# Covering a mixed helix-and-loop surface on glucose-1-phosphate thymidylyltransferase

## The surface and the starting binder

The target is glucose-1-phosphate thymidylyltransferase from Halobacteria, an enzyme that makes dTDP-glucose. The binder covers a surface built from helices and loops, where apolar side chains lie close to acidic residues, arginines and a histidine. Every structure and every outcome described here was computed, and none has been tested by experiment.

Target sequence: MDAIIPAAGRGTRLGELTDDRPKGLVDVAGKPLLAYALDTAVEAGVDELIVIIGYEGAQIVEQFGDAYRDVPITYVHQREQLGLGHAVLQARHAVDGTFLLVNGDNVFVDGVTPALEAVRAEGVDGVLGVEEVSREVARTTGVIETEEGAITGIVEKPDDPPSQLVTTGCYVLPEETFHACALVQPSAEGEYQLSEAVGLLCRAGFDFETVELGPRVNVNEPGDIEQAAKLVCGIG

Starting binder sequence: QEREEKKFERILRILKFFLDSSDGENLLTIEQLEYFLAFLKKFNEEEEDEETKAYKERFEKLLEEKKEEEAKQ

Here is the predicted structure of the unmutated complex.
């Protein structure tokens, strides 16, 4: 199984830390942020890392080279920051079969192995890594939608959340996801959303399950760096 | 074989759900049409089912129309 690691973002909310470096090279407890996502994918047992680069991406290639912990790296360029669905679509020629998706700005303290175990054990087409949150938090992110126990899609930033189960930065996705990403229309902000692609797959009869993952931090602001460092203290 | 045919049917179902709106075809770009035509051509067996053939003809016609419109600009 291959892993796609989106790392093309500029990270403007990190201020001066990303003035002349990509978000993935910001230091968290003495280690590049992207390295935590790479470790997560390697420890889940993937055969290849497909790292999607963009803003200052040459620095990522310089830092990590052509392998990480003996797992080969293929770099794929996202020339324009047009959303996660657009980023995934760029990797369509580098991936064959079901794949792991781990966002490069997420730190999963207990890893994501349960997601790979679930896709193998349940015989489903894909798995969505989730966490349960307050209704207030659910209004700010992607929320799992179900009908009669079956996943029908992901609703982005709903005013009235249909559930309190929200997406994390981890997915196990069928190869057909690339076709669904190719059909997604841009949002009002001009982004091509992976959540819309997952919704199309669900409606087309693809079976998805959720898996609750352990603690994670999505690193967007300087305070998130301190939070992530606290959680990985003694690991790194 | 059988697994590839099931994947192809699921992709056609994705296309069908997308195109069920009156505006679906008008939203497809030249790049999207080329992408799906290449995909549909991969299932180039001696006998195609009628649905696959209809989608190929529909998309080929739409692609030609959009290219002609672009050339006039």
């Amino acid at each position: 199984m291959d892993a796609i690691i989106p790392a093309a973002g500029r990270g403007t909310r990190l201020g001066e830390l990303t003035d002349d470096r990509p978000k993935g090279l910001v230091d968290v407890a003495g280690k590049p942020l992207l390295a935590y996502a790479l470790d997560t994918a390697v420890e889940a047992g993937v055969d290849e890392l497909i790292v999607i680069i963009g803003y200052e991406g040459a620095q990522i290639v310089e830092q990590f080279g052509d392998a990480y912990r003996d797992v080969p790296i293929t770099y794929v360029h996202q020339r324009e920051q047009l959303g996660l669905g657009h980023a995934v679509l760029q990797a369509r020629h580098a991936v064959d079969g079901t794949f792991l998706l781990v966002n490069g700005d997420n730190v999963f303290v207990d890893g994501v192995t349960p997601a790979l175990e679930a896709v193998r054990a349940e015989g489903v087409d894909g798995v969505l890594g989730v966490e349960e949150v307050s209704r207030e938090v659910a209004r700010t992110t992607g929320v799992i939608e179900t009908e009669e126990g079956a996943i029908t899609g992901i609703v982005e930033k709903p005013d009235d959340p249909p559930s309190q189960l929200v997406t994390t930065g981890c997915y196990v996705l069928p190869e057909e996801t690339f076709h669904a990403c190719a059909l997604v229309q841009p949002s009002a902000e001009g982004e091509y959303q992976l959540s819309e692609a997952v919704g199309l797959l669900c409606r087309a009869g693809f079976d998805f399950e959720t898996v609750e993952l352990g603690p994670r931090v999505n690193v967007n602001e300087p305070g998130d760096i301190e939070q992530a460092a606290k959680l990985v203290c003694g690991i790194g | 074989q059988e697994r590839e045919e099931k994947k192809f049917e699921r992709i056609l179902r994705i296309l069908k759900f997308f195109l069920d709106s009156s505006d679906g075809e008008n939203l497809l770009t030249i790049e999207q049409l080329e992408y799906f035509l290449a995909f549909l051509k991969k299932f180039n067996e001696e006998e195609e089912d009628e649905e696959t053939k209809a989608y190929k003809e529909r998309f080929e016609k739409l692609l030609e129309e959009k290219k002609e419109e672009e050339a006039k600009q």

The starting binder was a 73-residue minibinder with three helices. Its first helix ran past the target's Glu175 and Glu176, then Leu200, Leu201 and Ala204, and ended near Leu183. Its second helix sat over the target's Arg92, His179 and Ala182, and the loop between the two reached Gln185. The third helix made no listed contact. This design was the first baseline.

## Helix 1 and helix 2 around Glu175, His179 and Leu200

The first step combined K7E/Y35E, and the modelled interface deteriorated. In the baseline, helix 1's Lys7 paired with the target's Glu175 and lay against Glu176, while helix 2's Tyr35 covered Arg92, His179 and Ala182 and hydrogen-bonded to His179. Neither glutamate could be placed reliably. Like charges probably hurt at position 7, where the new acid faced two target acids. The baseline stayed.

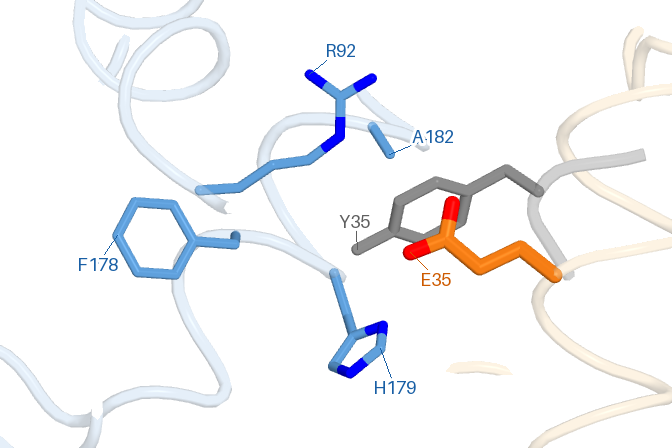
Close-up of Y35E with the target's Arg92, Phe178, His179 and Ala182; the old side chain is gray, the new one orange and the target blue. Each close-up shows one of several predicted models, with close polar atoms joined by dashes; the discussion ignores those that don't recur across predictions.

Next came I11V/I14V/L15V, three trims along helix 1, and computed binding was essentially unchanged. Val11 kept His179 but let go of Glu176. Val14 kept Leu200, lost Leu201 and Ala204, and met Ala180 and Phe206 instead. Val15 no longer held Leu183 steadily. All three side chains stayed apolar, which may be why the total held, though a grouped result can hide opposing effects. The baseline was not replaced.

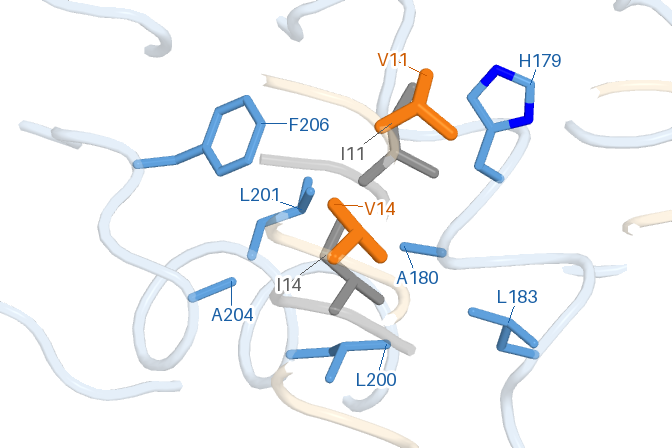
Close-up of I14V and I11V with target residues His179, Ala180, Leu183, Leu200, Leu201, Ala204 and Phe206.

The same helix then took I14Y/L15V/F18W, and the predicted interface came out worse than the baseline. Ile14 had rested on the target's Leu200, Leu201 and Ala204, Leu15 on Leu183, and Phe18 on Leu183 and Gln185. None of the replacements had a dependable position. Tyrosine's bulk and hydroxyl group may suit the apolar surroundings of position 14 poorly, but the step doesn't separate the three changes. The baseline stood.

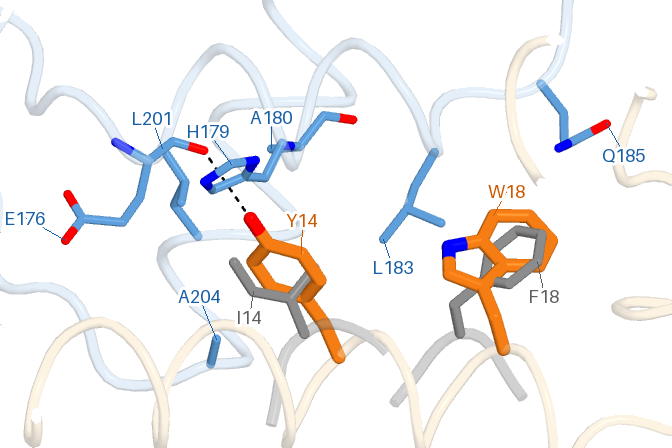
Close-up of I14Y and F18W with target residues Glu176, His179, Ala180, Leu183, Gln185, Leu201 and Ala204.

## Polar contacts and the connecting loop

With R10W/Q32E, computed binding went down. Helix 1's Arg10 had formed a salt bridge with the target's Asp125 and lain against Phe206, and the side chain of helix 2's Gln32 had hydrogen-bonded to the backbone of Ala182. The new side chains were not placed with confidence. Tryptophan carries no charge to pair with Asp125, a likely part of the cost. The baseline was kept.

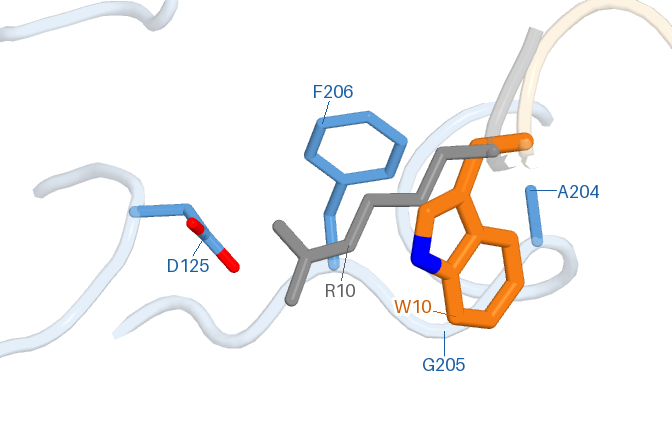
Close-up of R10W, laid onto the earlier design's pose, with target residues Asp125, Ala204, Gly205 and Phe206.

L28D/Y35R paired a loop change with one on helix 2, and the modelled interface deteriorated. Leu28 had only grazed the target's Leu183, whereas Tyr35 held the Arg92, His179 and Ala182 contacts already described. Neither new residue settled into a trustworthy position. Arginine, like the glutamate tried earlier at position 35, gives up the aromatic ring for a charged chain, which may explain part of the loss. The baseline remained in place.

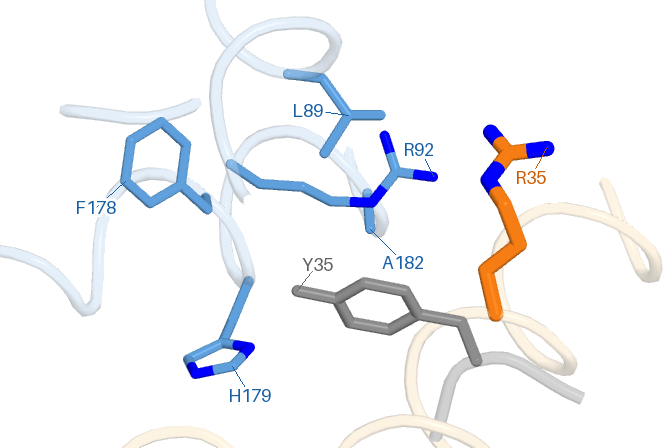
Close-up of Y35R with target residues Leu89, Arg92, Phe178, His179 and Ala182.

## Both helices against His179

I11L/F39Y altered one residue on each helix, and the modelled interface improved. Both new side chains kept touching the target's His179, although Leu11 no longer reached Glu176. Elsewhere, Lys7 gained a salt bridge with Asp96 and Arg10 came to rest on Glu176, while Arg13 lost Ala204 and Phe18 lost Gln185. These mixed shifts don't identify a cause. The design with Leu11 and Tyr39 became the new baseline.

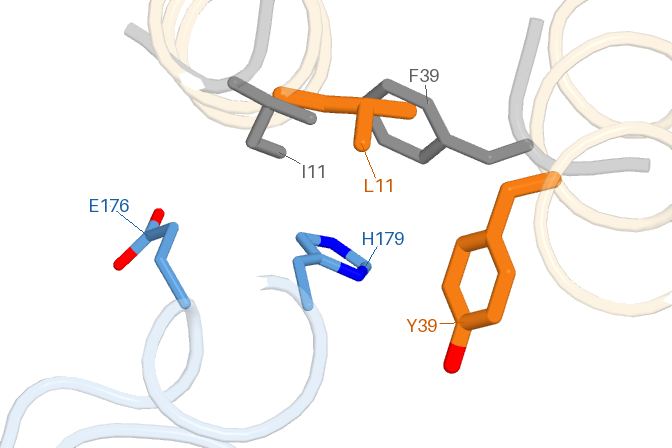
Close-up of I11L and F39Y with target residues Glu176 and His179.

## Helix 1 from Asp125 to Leu183

R10N/I14N put two asparagines on helix 1, and computed binding fell sharply. In the new baseline, Arg10 paired with the target's Asp125 and Glu176, and Ile14 lay among Glu176, Leu200, Leu201 and Phe206. Neither asparagine had a reliable position. An uncharged side chain can't replace arginine's salt bridges, one plausible reason for the drop. The baseline was unchanged.

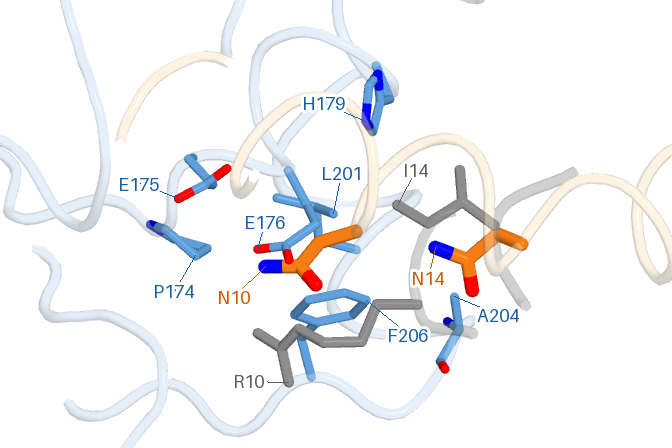
Close-up of I14N and R10N, laid onto the earlier design's pose, with target residues Pro174, Glu175, Glu176, His179, Leu201, Ala204 and Phe206.

L15K/F17V/F18Y followed at the far end of helix 1, and the predicted interface became much worse. Leu15 and Phe18 had both rested on the target's Leu183, and Phe17 had covered Leu200, Arg203 and Ala204. None of the three new side chains was confidently placed. A charged lysine beside Leu183 is a likely mismatch, though the share owed to each change is unknown. The baseline carried on.

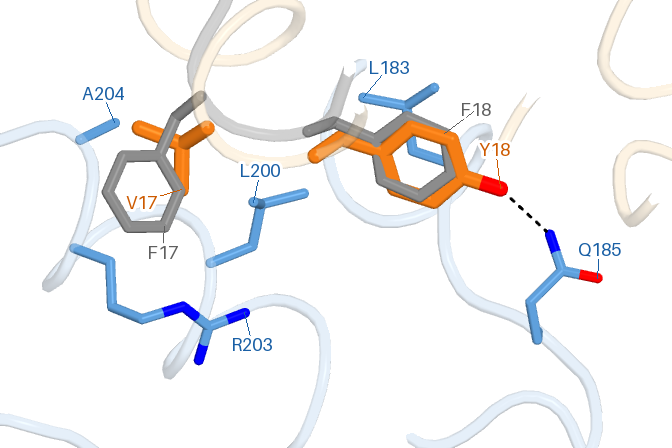
Close-up of F17V and F18Y with target residues Leu183, Gln185, Leu200, Arg203 and Ala204.

F18W/Y39V gave a better modelled interface. Trp18 kept the target's Leu183 and added Gln185 and Leu200, while Val39 still met His179. Nearby, Ile14 gained His179 but lost Leu200, and Leu15 lost Leu183. Tryptophan's larger aromatic surface may account for its extra contacts. It had also been present in the weaker trio with Tyr14 and Val15, so that earlier loss need not have come from tryptophan. The design with Trp18 and Val39 became the baseline.

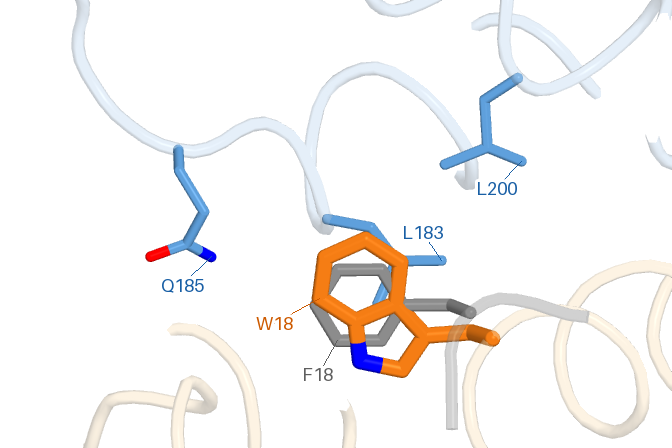
Close-up of F18W with target residues Leu183, Gln185 and Leu200.

The next step, F17T/F36M/A38E, improved computed binding by a large margin. Thr17 kept all three of Phe17's partners: Leu200, Arg203 and Ala204. Met36 held Ala182 and Leu183 but gave up His179, and Glu38 made only a faint contact with the target's His93. Trp18's side chain also gained a hydrogen bond to the backbone of Leu183, which may have helped. The gain belongs to the trio, since no change was isolated. This design became the baseline.

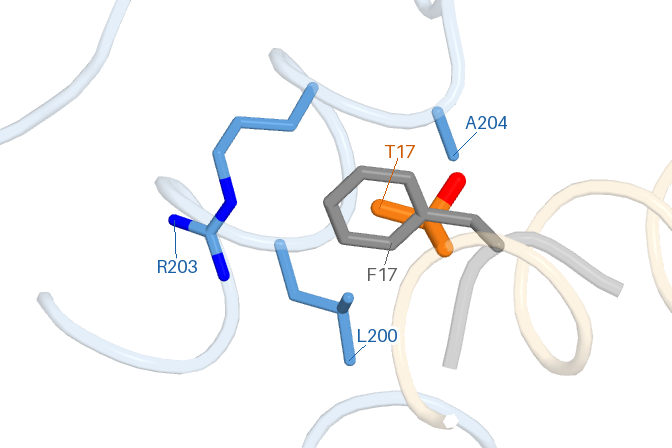
Close-up of F17T with target residues Leu200, Arg203 and Ala204.

## Helix 2 and the loop near Gln185

M36F/E50A made the modelled interface much worse. Phe36 recovered His179 and kept the target's Ala182 and Leu183, while position 50, on helix 3, touched nothing before or after. The losses lay in the loop: Leu27's backbone hydrogen bond to Gln185, its contact with Pro186, and Leu28's contact with Leu183. The bulkier ring may have disturbed that arrangement, although Glu50 also changed. The baseline held.

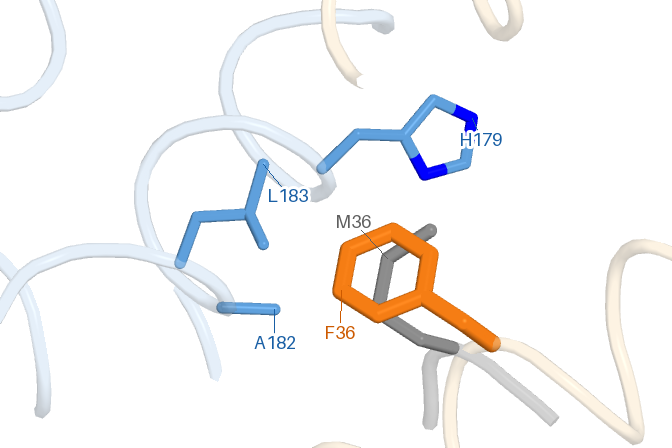
Close-up of M36F with target residues His179, Ala182 and Leu183.

E4V/K42E sent computed binding down steeply, although neither residue had a steady target contact before or after. The loop again lost Leu27's backbone hydrogen bond to the target's Gln185 and its contact with Pro186, and Thr29 lost Tyr192. Gln32 gained a side-chain hydrogen bond to the backbone of Ala182. The contacts show what moved, but not why these two distant changes should matter so much. The baseline was retained.

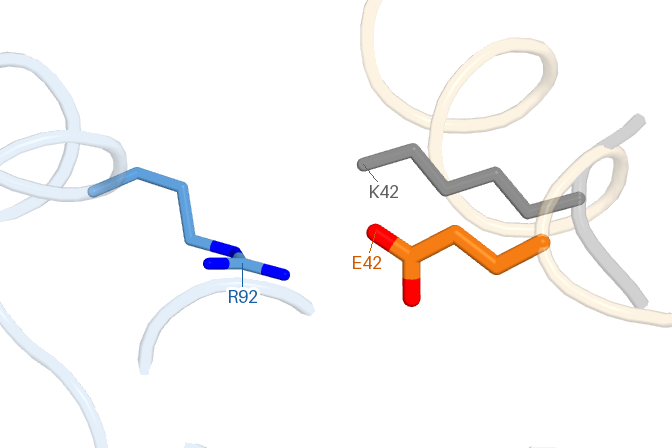
Close-up of K42E with the target's Arg92.

## Helix 1 beside Phe206, with Arg203 and Leu183 nearby

R13K/I14V weakened the predicted interface. Arg13's side chain had hydrogen-bonded to the backbone of the target's Ala204, which Lys13 only brushed. Val14 kept Leu200 and Phe206 but lost Glu176, His179 and Leu201. A renewed Lys7 salt bridge with Asp96 did not offset the decline. Valine's smaller side chain offers less apolar surface, a probable contributor. The baseline did not change.

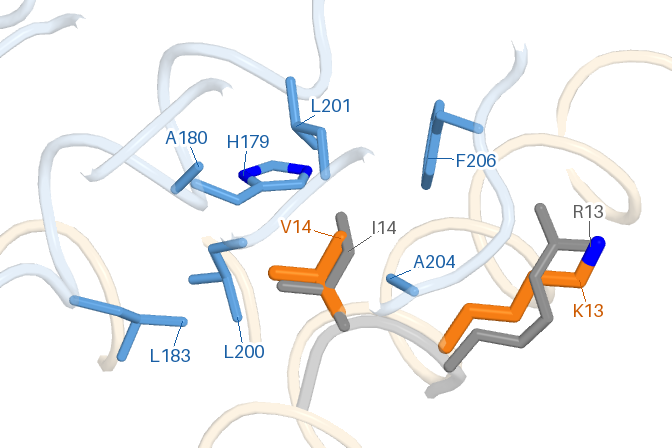
Close-up of I14V and R13K with target residues His179, Ala180, Leu183, Leu200, Leu201, Ala204 and Phe206.

I14V/S21E/M36F also left the modelled interface worse than the baseline. Glu21, near the end of helix 1, gained a salt bridge with the target's Arg203, which Ser21 had scarcely met. Val14 lost Glu176 and Leu201 while gaining Ala180, and Phe36 exchanged Ala182 for His179. Leu27 and Leu28 lost the same loop contacts as in the M36F/E50A step. The new charge pair was apparently too little to compensate. The baseline stayed.

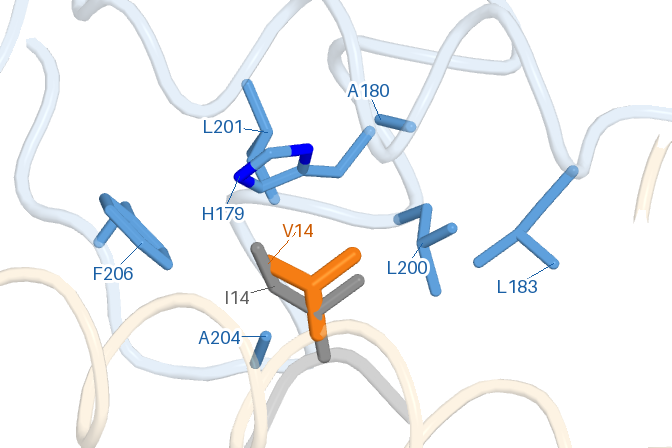
Close-up of I14V with target residues His179, Ala180, Leu183, Leu200, Leu201, Ala204 and Phe206.

M36F/A54D caused a large drop in computed binding. Phe36 again added His179 to Ala182 and Leu183, and position 54 on helix 3 had no steady target contact in either form. Leu27 again lost Gln185 and Pro186, and Leu28 lost Leu183. Because this pattern recurred with different partners, the larger ring at position 36 is a reasonable suspect, though it was never tested alone. The baseline was kept.

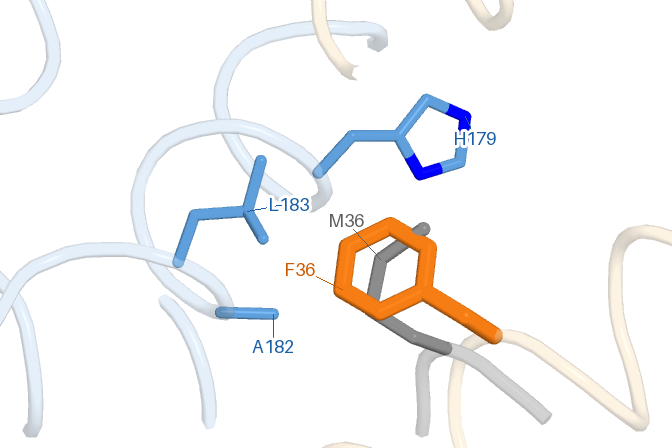
Close-up of M36F with target residues His179, Ala182 and Leu183.

L11M/I14V/S21E produced a much poorer modelled interface. Met11 still touched the target's His179, and Glu21 again paired with Arg203. Val14 lost Glu176 and Leu201, Leu27 lost its backbone hydrogen bond to Gln185 and its contact with Pro186, and Thr29 lost Tyr192. The shorter valine may have contributed, but the size of the drop isn't explained by these contacts. The baseline remained.

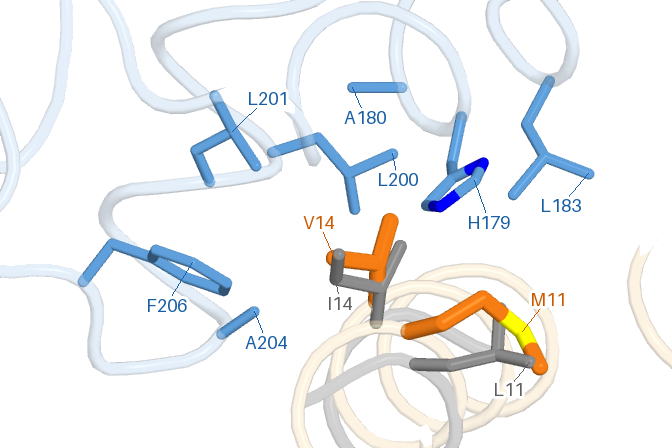
Close-up of I14V and L11M with target residues His179, Ala180, Leu183, Leu200, Leu201, Ala204 and Phe206.

## What this surface wants from a binder

The best design overall was the one that took F17T/F36M/A38E, with Leu11, Trp18 and Val39 already in place. Its predicted interface was far better than the starting binder's.

Best design sequence: QEREEKKFERLLRILKTWLDSSDGENLLTIEQLEYMLEVLKKFNEEEEDEETKAYKERFEKLLEEKKEEEAKQ

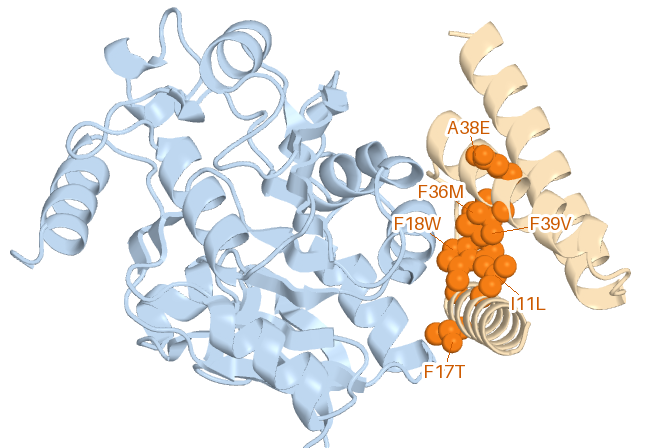
The whole final complex, with the target pale blue, the binder pale orange and the side chains that differ from the start shown as orange spheres.

Changes were always tried in groups, so these lessons are what the predictions favor, not proven rules. On helix 1, they favor positive side chains at positions 7 and 10, facing the target's Glu175, Glu176 and Asp125. Glutamate at 7 and uncharged replacements at 10 appeared only in weaker designs. Arginine at 13 is worth keeping for its hydrogen bond to the backbone of Ala204.

Position 14 favors isoleucine among Glu176, His179, Leu200, Leu201 and Phe206. Valine was neutral in one early group but accompanied losses later, and tyrosine and asparagine also fared poorly. Position 15 should stay apolar against Leu183. Threonine at 17 and tryptophan at 18 belong to the best design, although tryptophan also appeared in one weaker group.

On helix 2, Tyr35 suits the area around Arg92 and His179, and both charged replacements accompanied losses. Gln32 supplies hydrogen bonds to the target's backbone. Methionine at 36 looks preferable to phenylalanine in the best design's setting. Near His179, leucine at 11 and valine at 39 are the favored pair.

The loop deserves protection: Leu27, Leu28 and Thr29 meet Leu183, Gln185, Pro186 and Tyr192, and several weaker designs lost part of that contact. Two cautions remain. A new salt bridge, such as Glu21 with Arg203, doesn't guarantee a better prediction, and changes away from the interface can still coincide with large losses.